Side-chain replacements in a nanobody directed at small ribosomal subunit protein uS10

The site on small ribosomal subunit protein uS10 poses a mixed chemical problem. A helix, a loop and a strand present hydrophobic side chains alongside polar groups and exposed backbone, so a binder must cover nonpolar surface while compensating the polar atoms from which it displaces water. All structures and binding effects described here are predicted by computation, and none has been measured.

Target sequence: MKLRIFFKSFDKQKINFISQNLRKFLITKNYSVSGIIALPIKIKKFCVLRSPHVNKDSREHLEIRSYKQFMDVTTESLAIFNALLNFQIPAEVASSIKIL

Starting nanobody sequence: QVQLQESGGGLVQAGGSLRLSCAASGRTSSISLTGWYRQAPGKEREFVATINRRGTAVYADSVKGRFTISRDNAKNTVYLQMNSLKPEDTAVYYCAALVGEDDNWISFREGEYDYWGQGTQVTVSS

The predicted pose of the binder on its target:
Amino acid sequence: MKLRIFFKSFDKQKINFISQNLRKFLITKNYSVSGIIALPIKIKKFCVLRSPHVNKDSREHLEIRSYKQFMDVTTESLAIFNALLNFQIPAEVASSIKIL
Amino acid sequence: QVQLQESGGGLVQAGGSLRLSCAASGRTSSISLTGWYRQAPGKEREFVATINRRGTAVYADSVKGRFTISRDNAKNTVYLQMNSLKPEDTAVYYCAALVGEDDNWISFREGEYDYWGQGTQVTVSS
Repeated sequence: MKLRIFFKSFDKQKINFISQNLRKFLITKNYSVSGIIALPIKIKKFCVLRSPHVNKDSREHLEIRSYKQFMDVTTESLAIFNALLNFQIPAEVASSIKIL
Repeated sequence: QVQLQESGGGLVQAGGSLRLSCAASGRTSSISLTGWYRQAPGKEREFVATINRRGTAVYADSVKGRFTISRDNAKNTVYLQMNSLKPEDTAVYYCAALVGEDDNWISFREGEYDYWGQGTQVTVSS
């Protein structure tokens, strides 16, 4: 079977660190692991006023960047889920698994 | 909207068994993943088991071999059969559901689950 492990975060450095460390961890446990694929960055832009009594020249443009990566693991064993369960991922990085 | 109701908790002696039920109501066809979490006093809530729509089940190491998660789609109910109970299994057990179209998704992170039940107390005496 083939698993696709997704990572999402607003922190580029943490998502890169966590995804690379998980890949190394799985390789150490002799799993067949693909390279890490970075998906296109999602950018949400906002236009906000700093003060309601100031003219529109005081408007501020804000953006939020969302980073998403995935990697694939090929295995015939359900033990992969326990390995993934025991790998600690910080709260700033969301992770989920799709079984392909 | 999805609503979850746990039942089946109680007091049991070590080595005994309990079966917890998580009955779902509302838009239950949208549930892709159902999981059980537990929280002992003074501890963080921890993952116990999860089952997806395809029937793939994953267990925490601490309960593997003793607990079995199963699903009855006709009753919109997920069960947790708990055997060989130990005092360290004492906790409030919570049912959680993730909504989605994908039937082959797995997640261990409590923050990924959309809906939660109120919890049911399980107490295992020595």

Numbering is sequential along each chain and follows no antibody scheme. The 126-residue nanobody meets the target through its CDR2 and CDR3 loops and part of its framework. Each mutant is made from, and compared with, the best design so far, called the incumbent.

1. The binder is altered by F108L in CDR3, and its predicted grip on the target is greatly loosened. Binder Phe108 lies against target Phe81, Leu84, Leu85 and Ile97, bridging helix and strand. The mutant cannot be placed reliably, which suggests that leucine is too small or the wrong shape for this patch.

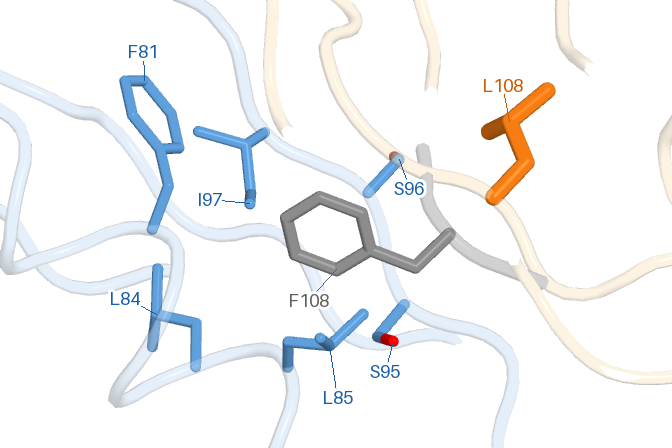
F108L is overlaid on the earlier pose near target Phe81, Leu84, Leu85 and Ile97, with the old side chain gray, the new one orange and target residues blue. Throughout, dashed lines are the polar contacts of just the one model drawn; a bond that most other predictions lack is treated as absent in the text.

2. Under W105I in CDR3, the interface is predicted to become stronger. The binder's tryptophan spreads over target Phe6, Ser96, Ile97 and Lys98, whereas isoleucine rests only on Ser96. The reduced contact does not explain the gain, although a β-branched residue may favor an extended backbone beside the target strand. W105I is carried forward.

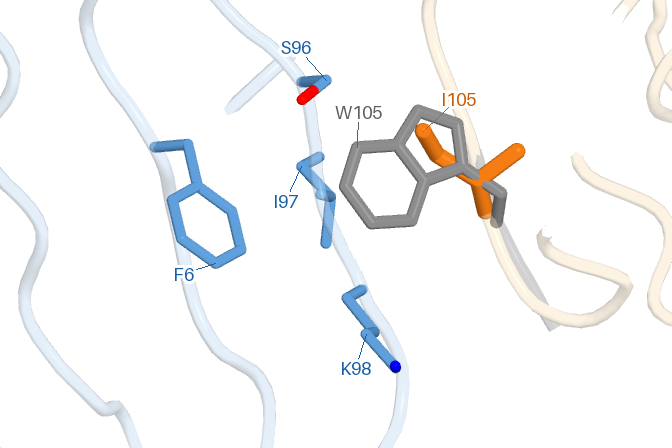
W105I is shown with target Phe6, Ser96, Ile97 and Lys98.

3. The F108L mutant, now made alongside Ile105, shows sharply reduced predicted binding. Removing the ring that covers target Phe81, Leu84, Leu85 and Ile97 again leaves no dependable binding mode, so the preference for phenylalanine holds in both backgrounds.

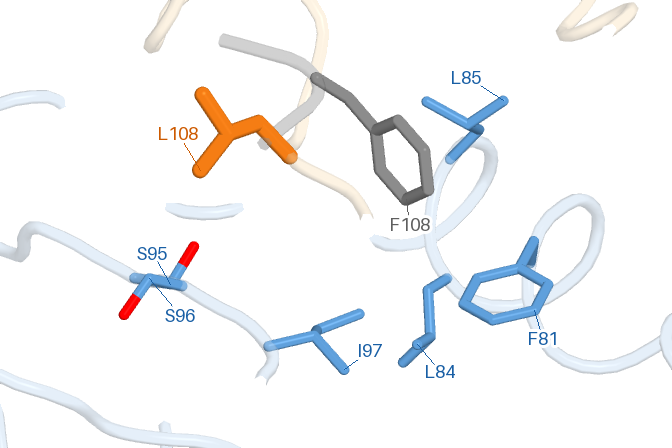
F108L is shown with target Phe81, Leu84, Leu85 and Ile97.

4. Replacement N104S in CDR3 greatly loosens the modelled grip. Binder Asn104 pairs backbone to backbone with target Ile99, makes a further hydrogen bond to that backbone and lies against the residue. The mutant has no trustworthy placement; serine may be too short to preserve the side-chain interactions.

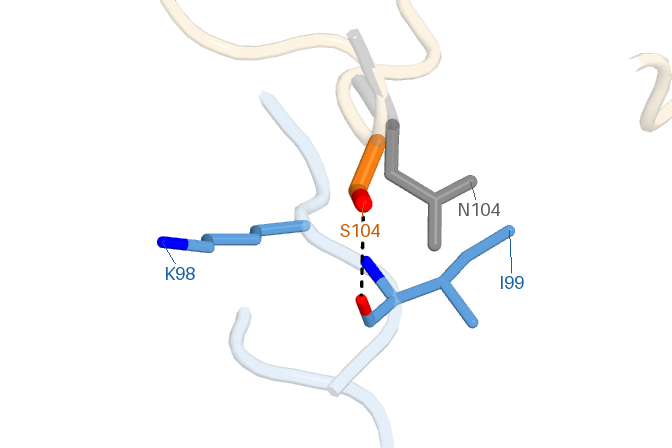
N104S is shown with target Lys98 and Ile99.

5. Under R109Q in CDR3, the interface is expected to strengthen. Binder Arg109 hydrogen-bonds to the backbone of target Ile89, Pro90 and Val93 and leans on Ile89. Glutamine instead bonds to the backbone of target Val93 and Ser95 and contacts Ala94 and Ser95, while binder Ser107 gains a bond to the Ser95 backbone. The shorter, neutral amide may seat CDR3 better along the strand. R109Q joins W105I in the incumbent.

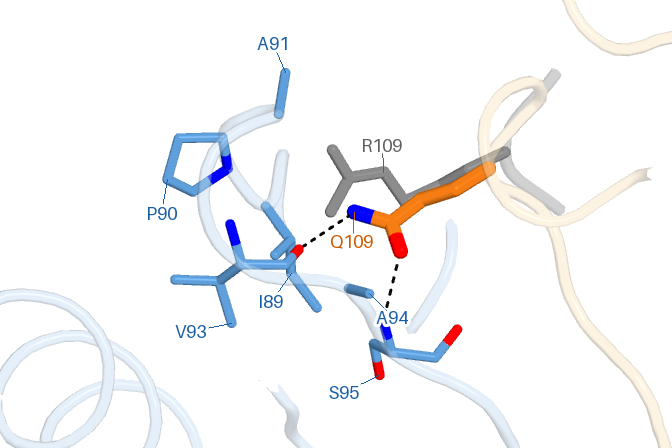
R109Q is shown with target Ile89, Pro90, Val93, Ala94 and Ser95.

6. The N104Y mutant shows much poorer computed binding. No reliable complex emerges to show what replaces the contacts of binder Asn104 with target Ile99. Since a smaller and a larger hydroxyl-bearing residue both fare badly, the position probably depends on the reach and geometry of the asparagine amide.

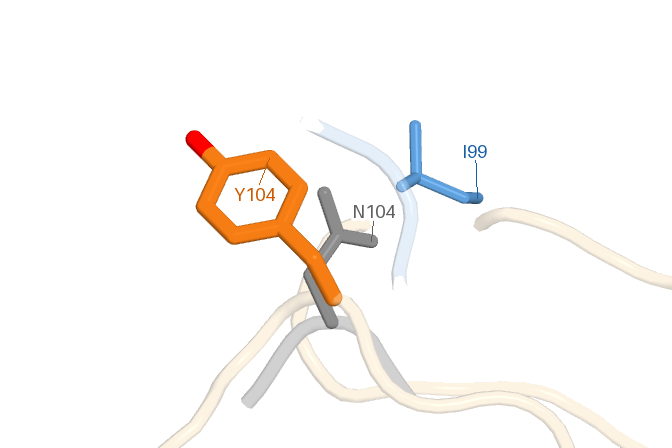
N104Y is shown with target Ile99.

7. The binder is altered by I106F in CDR3, and its predicted hold becomes far looser. Like isoleucine, phenylalanine contacts target Phe81 and Ile97 and pairs with the Ile97 backbone, and it also reaches Leu85. However, the binder shifts, and its framework Asp61 loses a hydrogen bond to target Asn86. The ring seems to fit only at the expense of the wider interface.

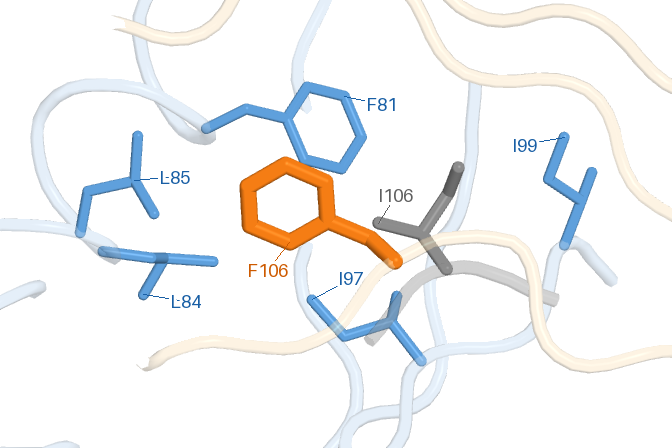
I106F is shown with target Phe81, Leu85 and Ile97.

8. Under D102T in CDR3, the modelled interface becomes much weaker. Binder Asp102 lies against target Lys98 and forms a salt bridge with it. Neutral threonine cannot supply that charge pairing, a plausible reason why the mutant finds no well-defined position on the target.

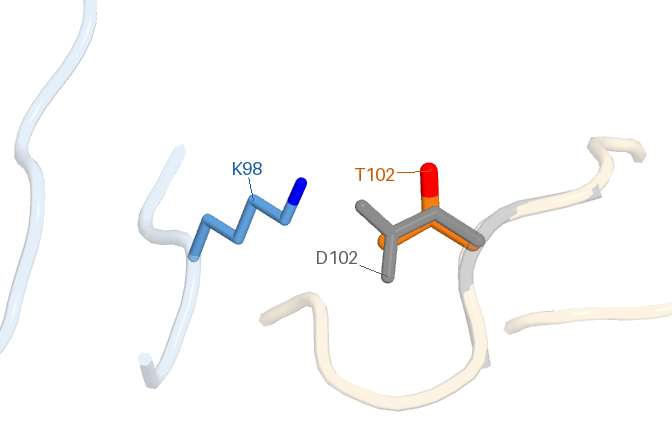
D102T is shown with target Lys98.

9. The V58L mutant, changed in CDR2, shows greatly reduced predicted binding. Binder Val58 touches target Phe81, as do binder Ile106 and Phe108. With leucine the arrangement of the complex is uncertain, perhaps because the longer side chain crowds this cluster.

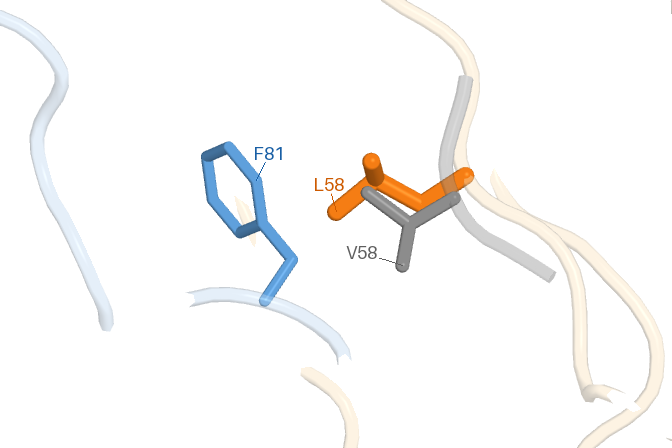
V58L is shown with target Phe81.

10. Replacements I106F and F108L together greatly loosen the computed grip. Both original residues contact target Phe81 and Ile97, and the double mutant yields no credible complex. Each replacement is also unfavorable alone, and moving the ring from one position to the other evidently provides no compensation.

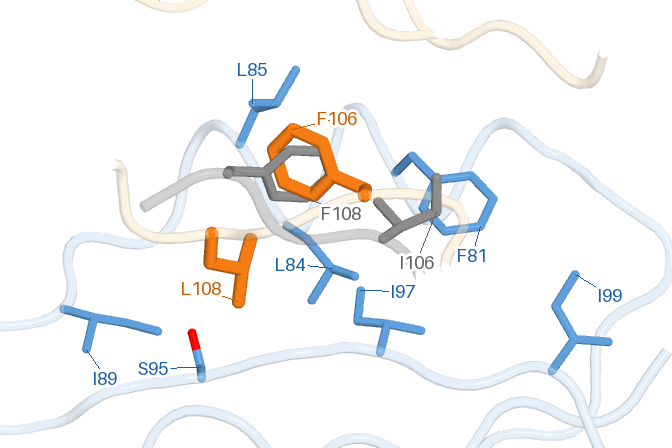
I106F and F108L are shown with target Phe81, Leu84, Leu85 and Ile97.

11. Under Q109H, the interface is predicted to weaken. Histidine only grazes target Val93 and Ser95 and lacks the hydrogen bonds that glutamine makes to their backbone, possibly because its rigid ring cannot orient suitably. A new salt bridge between binder Glu112 and target Lys8 does not make up the difference.

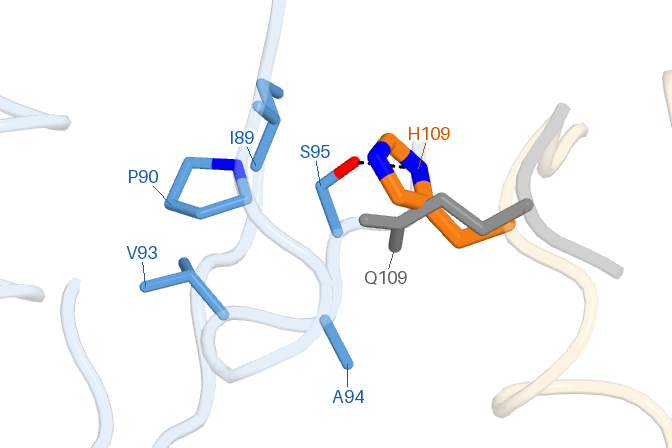
Q109H is shown with target Val93, Ala94 and Ser95.

12. The Q109L mutant shows far weaker modelled binding. Leucine keeps the packing against target Ala94 and Ser95, but its side chain cannot hydrogen-bond to the backbone of Val93 or Ser95. This comparison points to the polar amide as the valuable part of binder Gln109.

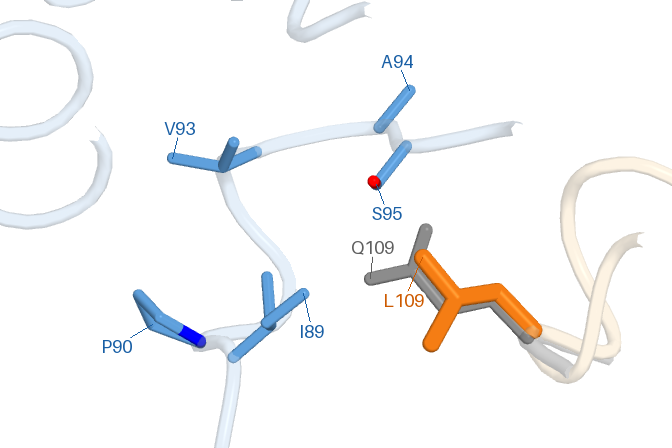
Q109L is shown with target Val93, Ala94 and Ser95.

13. The binder is altered by Y59D in CDR2 together with F108L, and its expected grip is greatly loosened. In the incumbent, binder Tyr59 bonds through its backbone to target Asn82, and binder Phe108 covers the hydrophobic patch. The mutant cannot be positioned with confidence. Because F108L is already very damaging alone, the effect of Y59D remains unknown.

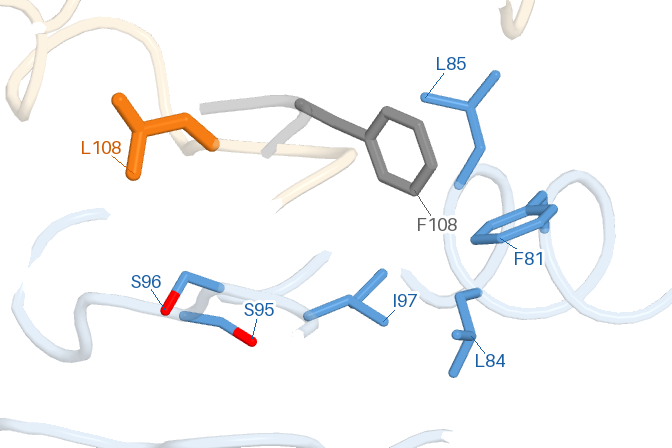
F108L is overlaid on the earlier pose near target Phe81, Leu84, Leu85 and Ile97.

14. Under I106Y, the computed interface becomes much weaker. Binder Ile106 fits against target Phe81 and Ile97, whereas tyrosine gives no settled binding mode. As with phenylalanine, excess bulk is a likely cause, and the hydroxyl may add a cost in these nonpolar surroundings.

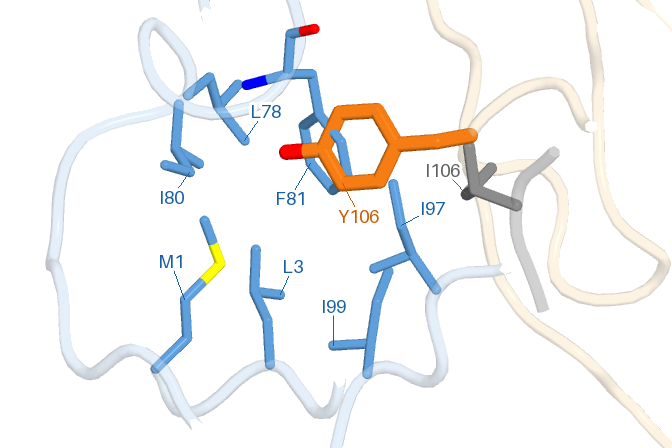
I106Y is overlaid on the earlier pose near target Phe81, Ile97 and Ile99.

15. The I106N mutant shows severely reduced predicted binding. Asparagine offers a polar amide where isoleucine meets target Phe81 and Ile97, and no reliable placement results. Taken with the aromatic replacements, this suggests that the position needs both moderate size and hydrophobic character.

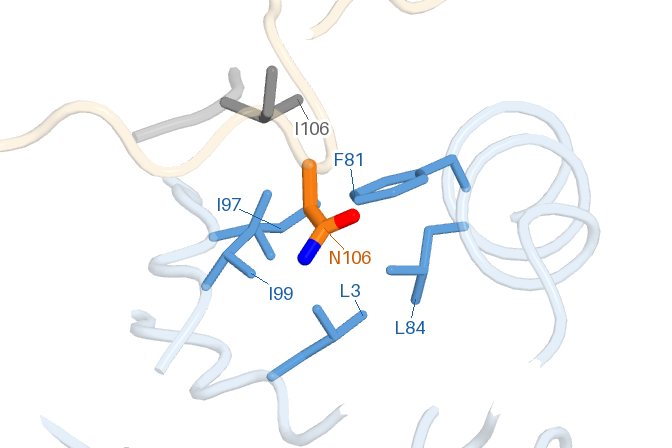
I106N is overlaid on the earlier pose near target Phe81, Leu84 and Ile97.

16. Replacement Q109F leaves the modelled grip far looser. Phenylalanine lies against target Ile89 and Ser95 but forfeits glutamine's bonds to the target backbone. Binder Glu112 gains contact with target Ser95 and Ser96, while binder Tyr59 and Asp61 lose their hydrogen bonds to target Asn82, and Asp61 also releases Asn86. Added packing apparently cannot offset the polar losses at strand and helix.

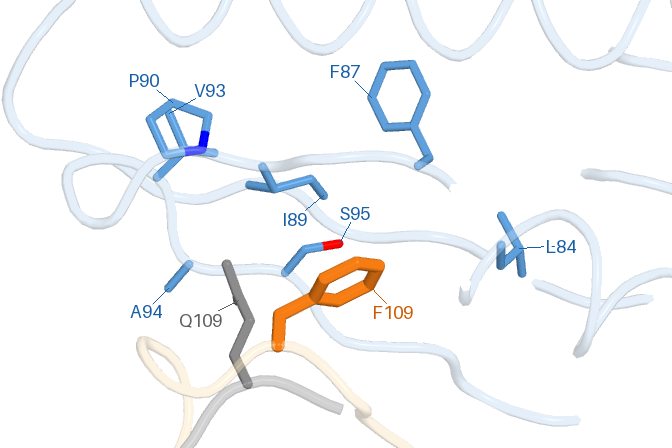
Q109F is shown with target Ile89, Val93, Ala94 and Ser95.

17. Under I105E, the interface is expected to become much weaker. In the incumbent, binder Ile105 only brushes target Ile97, so lost contact hardly explains why the mutant lacks a dependable placement. Glutamate may disturb the conformation of CDR3 or repel its nearby acidic residues.

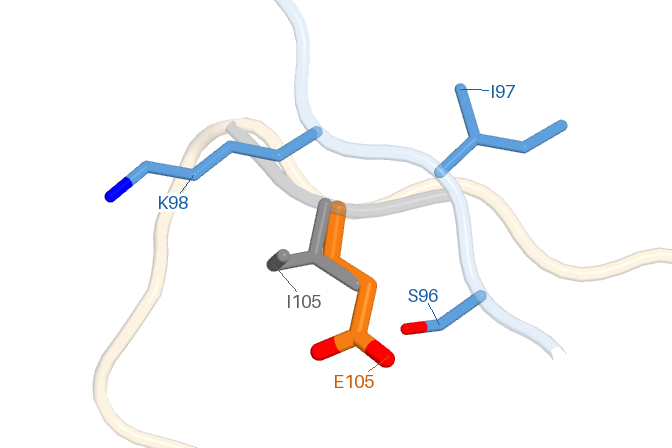
I105E is shown with target Ser96, Ile97 and Lys98.

18. The mutant combining L98M and S107A, both in CDR3, shows improved predicted binding. Binder residue 98 makes no persistent target contact as either leucine or methionine. Binder Ala107 still rests on target Ser96 but lacks serine's bond to the Ser95 backbone. Meanwhile, binder Gln109 gains hydrogen bonds to the backbone of target Ile89 and Pro90 and gives up its packing on Ser95, and binder Glu112 loses contact with target Ala94. The loop may settle in a way that suits Gln109, but neither replacement can be credited separately. Both are retained.

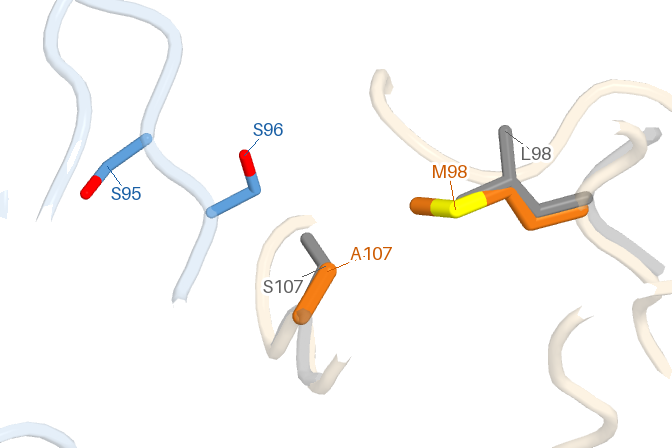
S107A and L98M are shown with target Ser95 and Ser96.

The best design overall carries L98M, W105I, S107A and R109Q. It is predicted to bind far better than the starting nanobody, and its interface is modelled with confidence.

Final sequence: QVQLQESGGGLVQAGGSLRLSCAASGRTSSISLTGWYRQAPGKEREFVATINRRGTAVYADSVKGRFTISRDNAKNTVYLQMNSLKPEDTAVYYCAAMVGEDDNIIAFQEGEYDYWGQGTQVTVSS

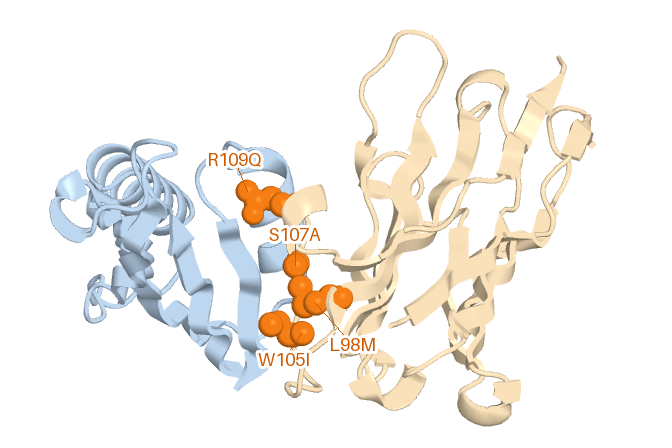
The final complex is shown with the target pale blue, the binder pale orange and the side chains that differ from the start as orange spheres.

The predictions favor a closely fitted hydrophobic center over target Phe81, Leu85 and Ile97. On the binder, this means an aromatic Phe108 and the compact, β-branched Ile106 and Val58. Leucine at 58 or 108 is disfavored, as are aromatic or polar residues at 106. Binder Phe47 and Thr56 add packing, and Tyr59, Asp61 and Lys64 bond to target Asn82, although none of these positions is tested alone.

Around that center, the predictions favor polar groups matched to the target's strand and loop: binder Asp102 opposite target Lys98, binder Asn104 at the backbone of target Ile99, and binder Gln109 at the backbone of target Ile89, Pro90, Val93 and Ser95. They prefer isoleucine to tryptophan or glutamate at binder position 105, and they favor Ala107 and Met98 as a pair. The changes to avoid are those that remove the charge at 102, sacrifice the amide at 104 or 109, or enlarge the side chains already fitted around target Phe81.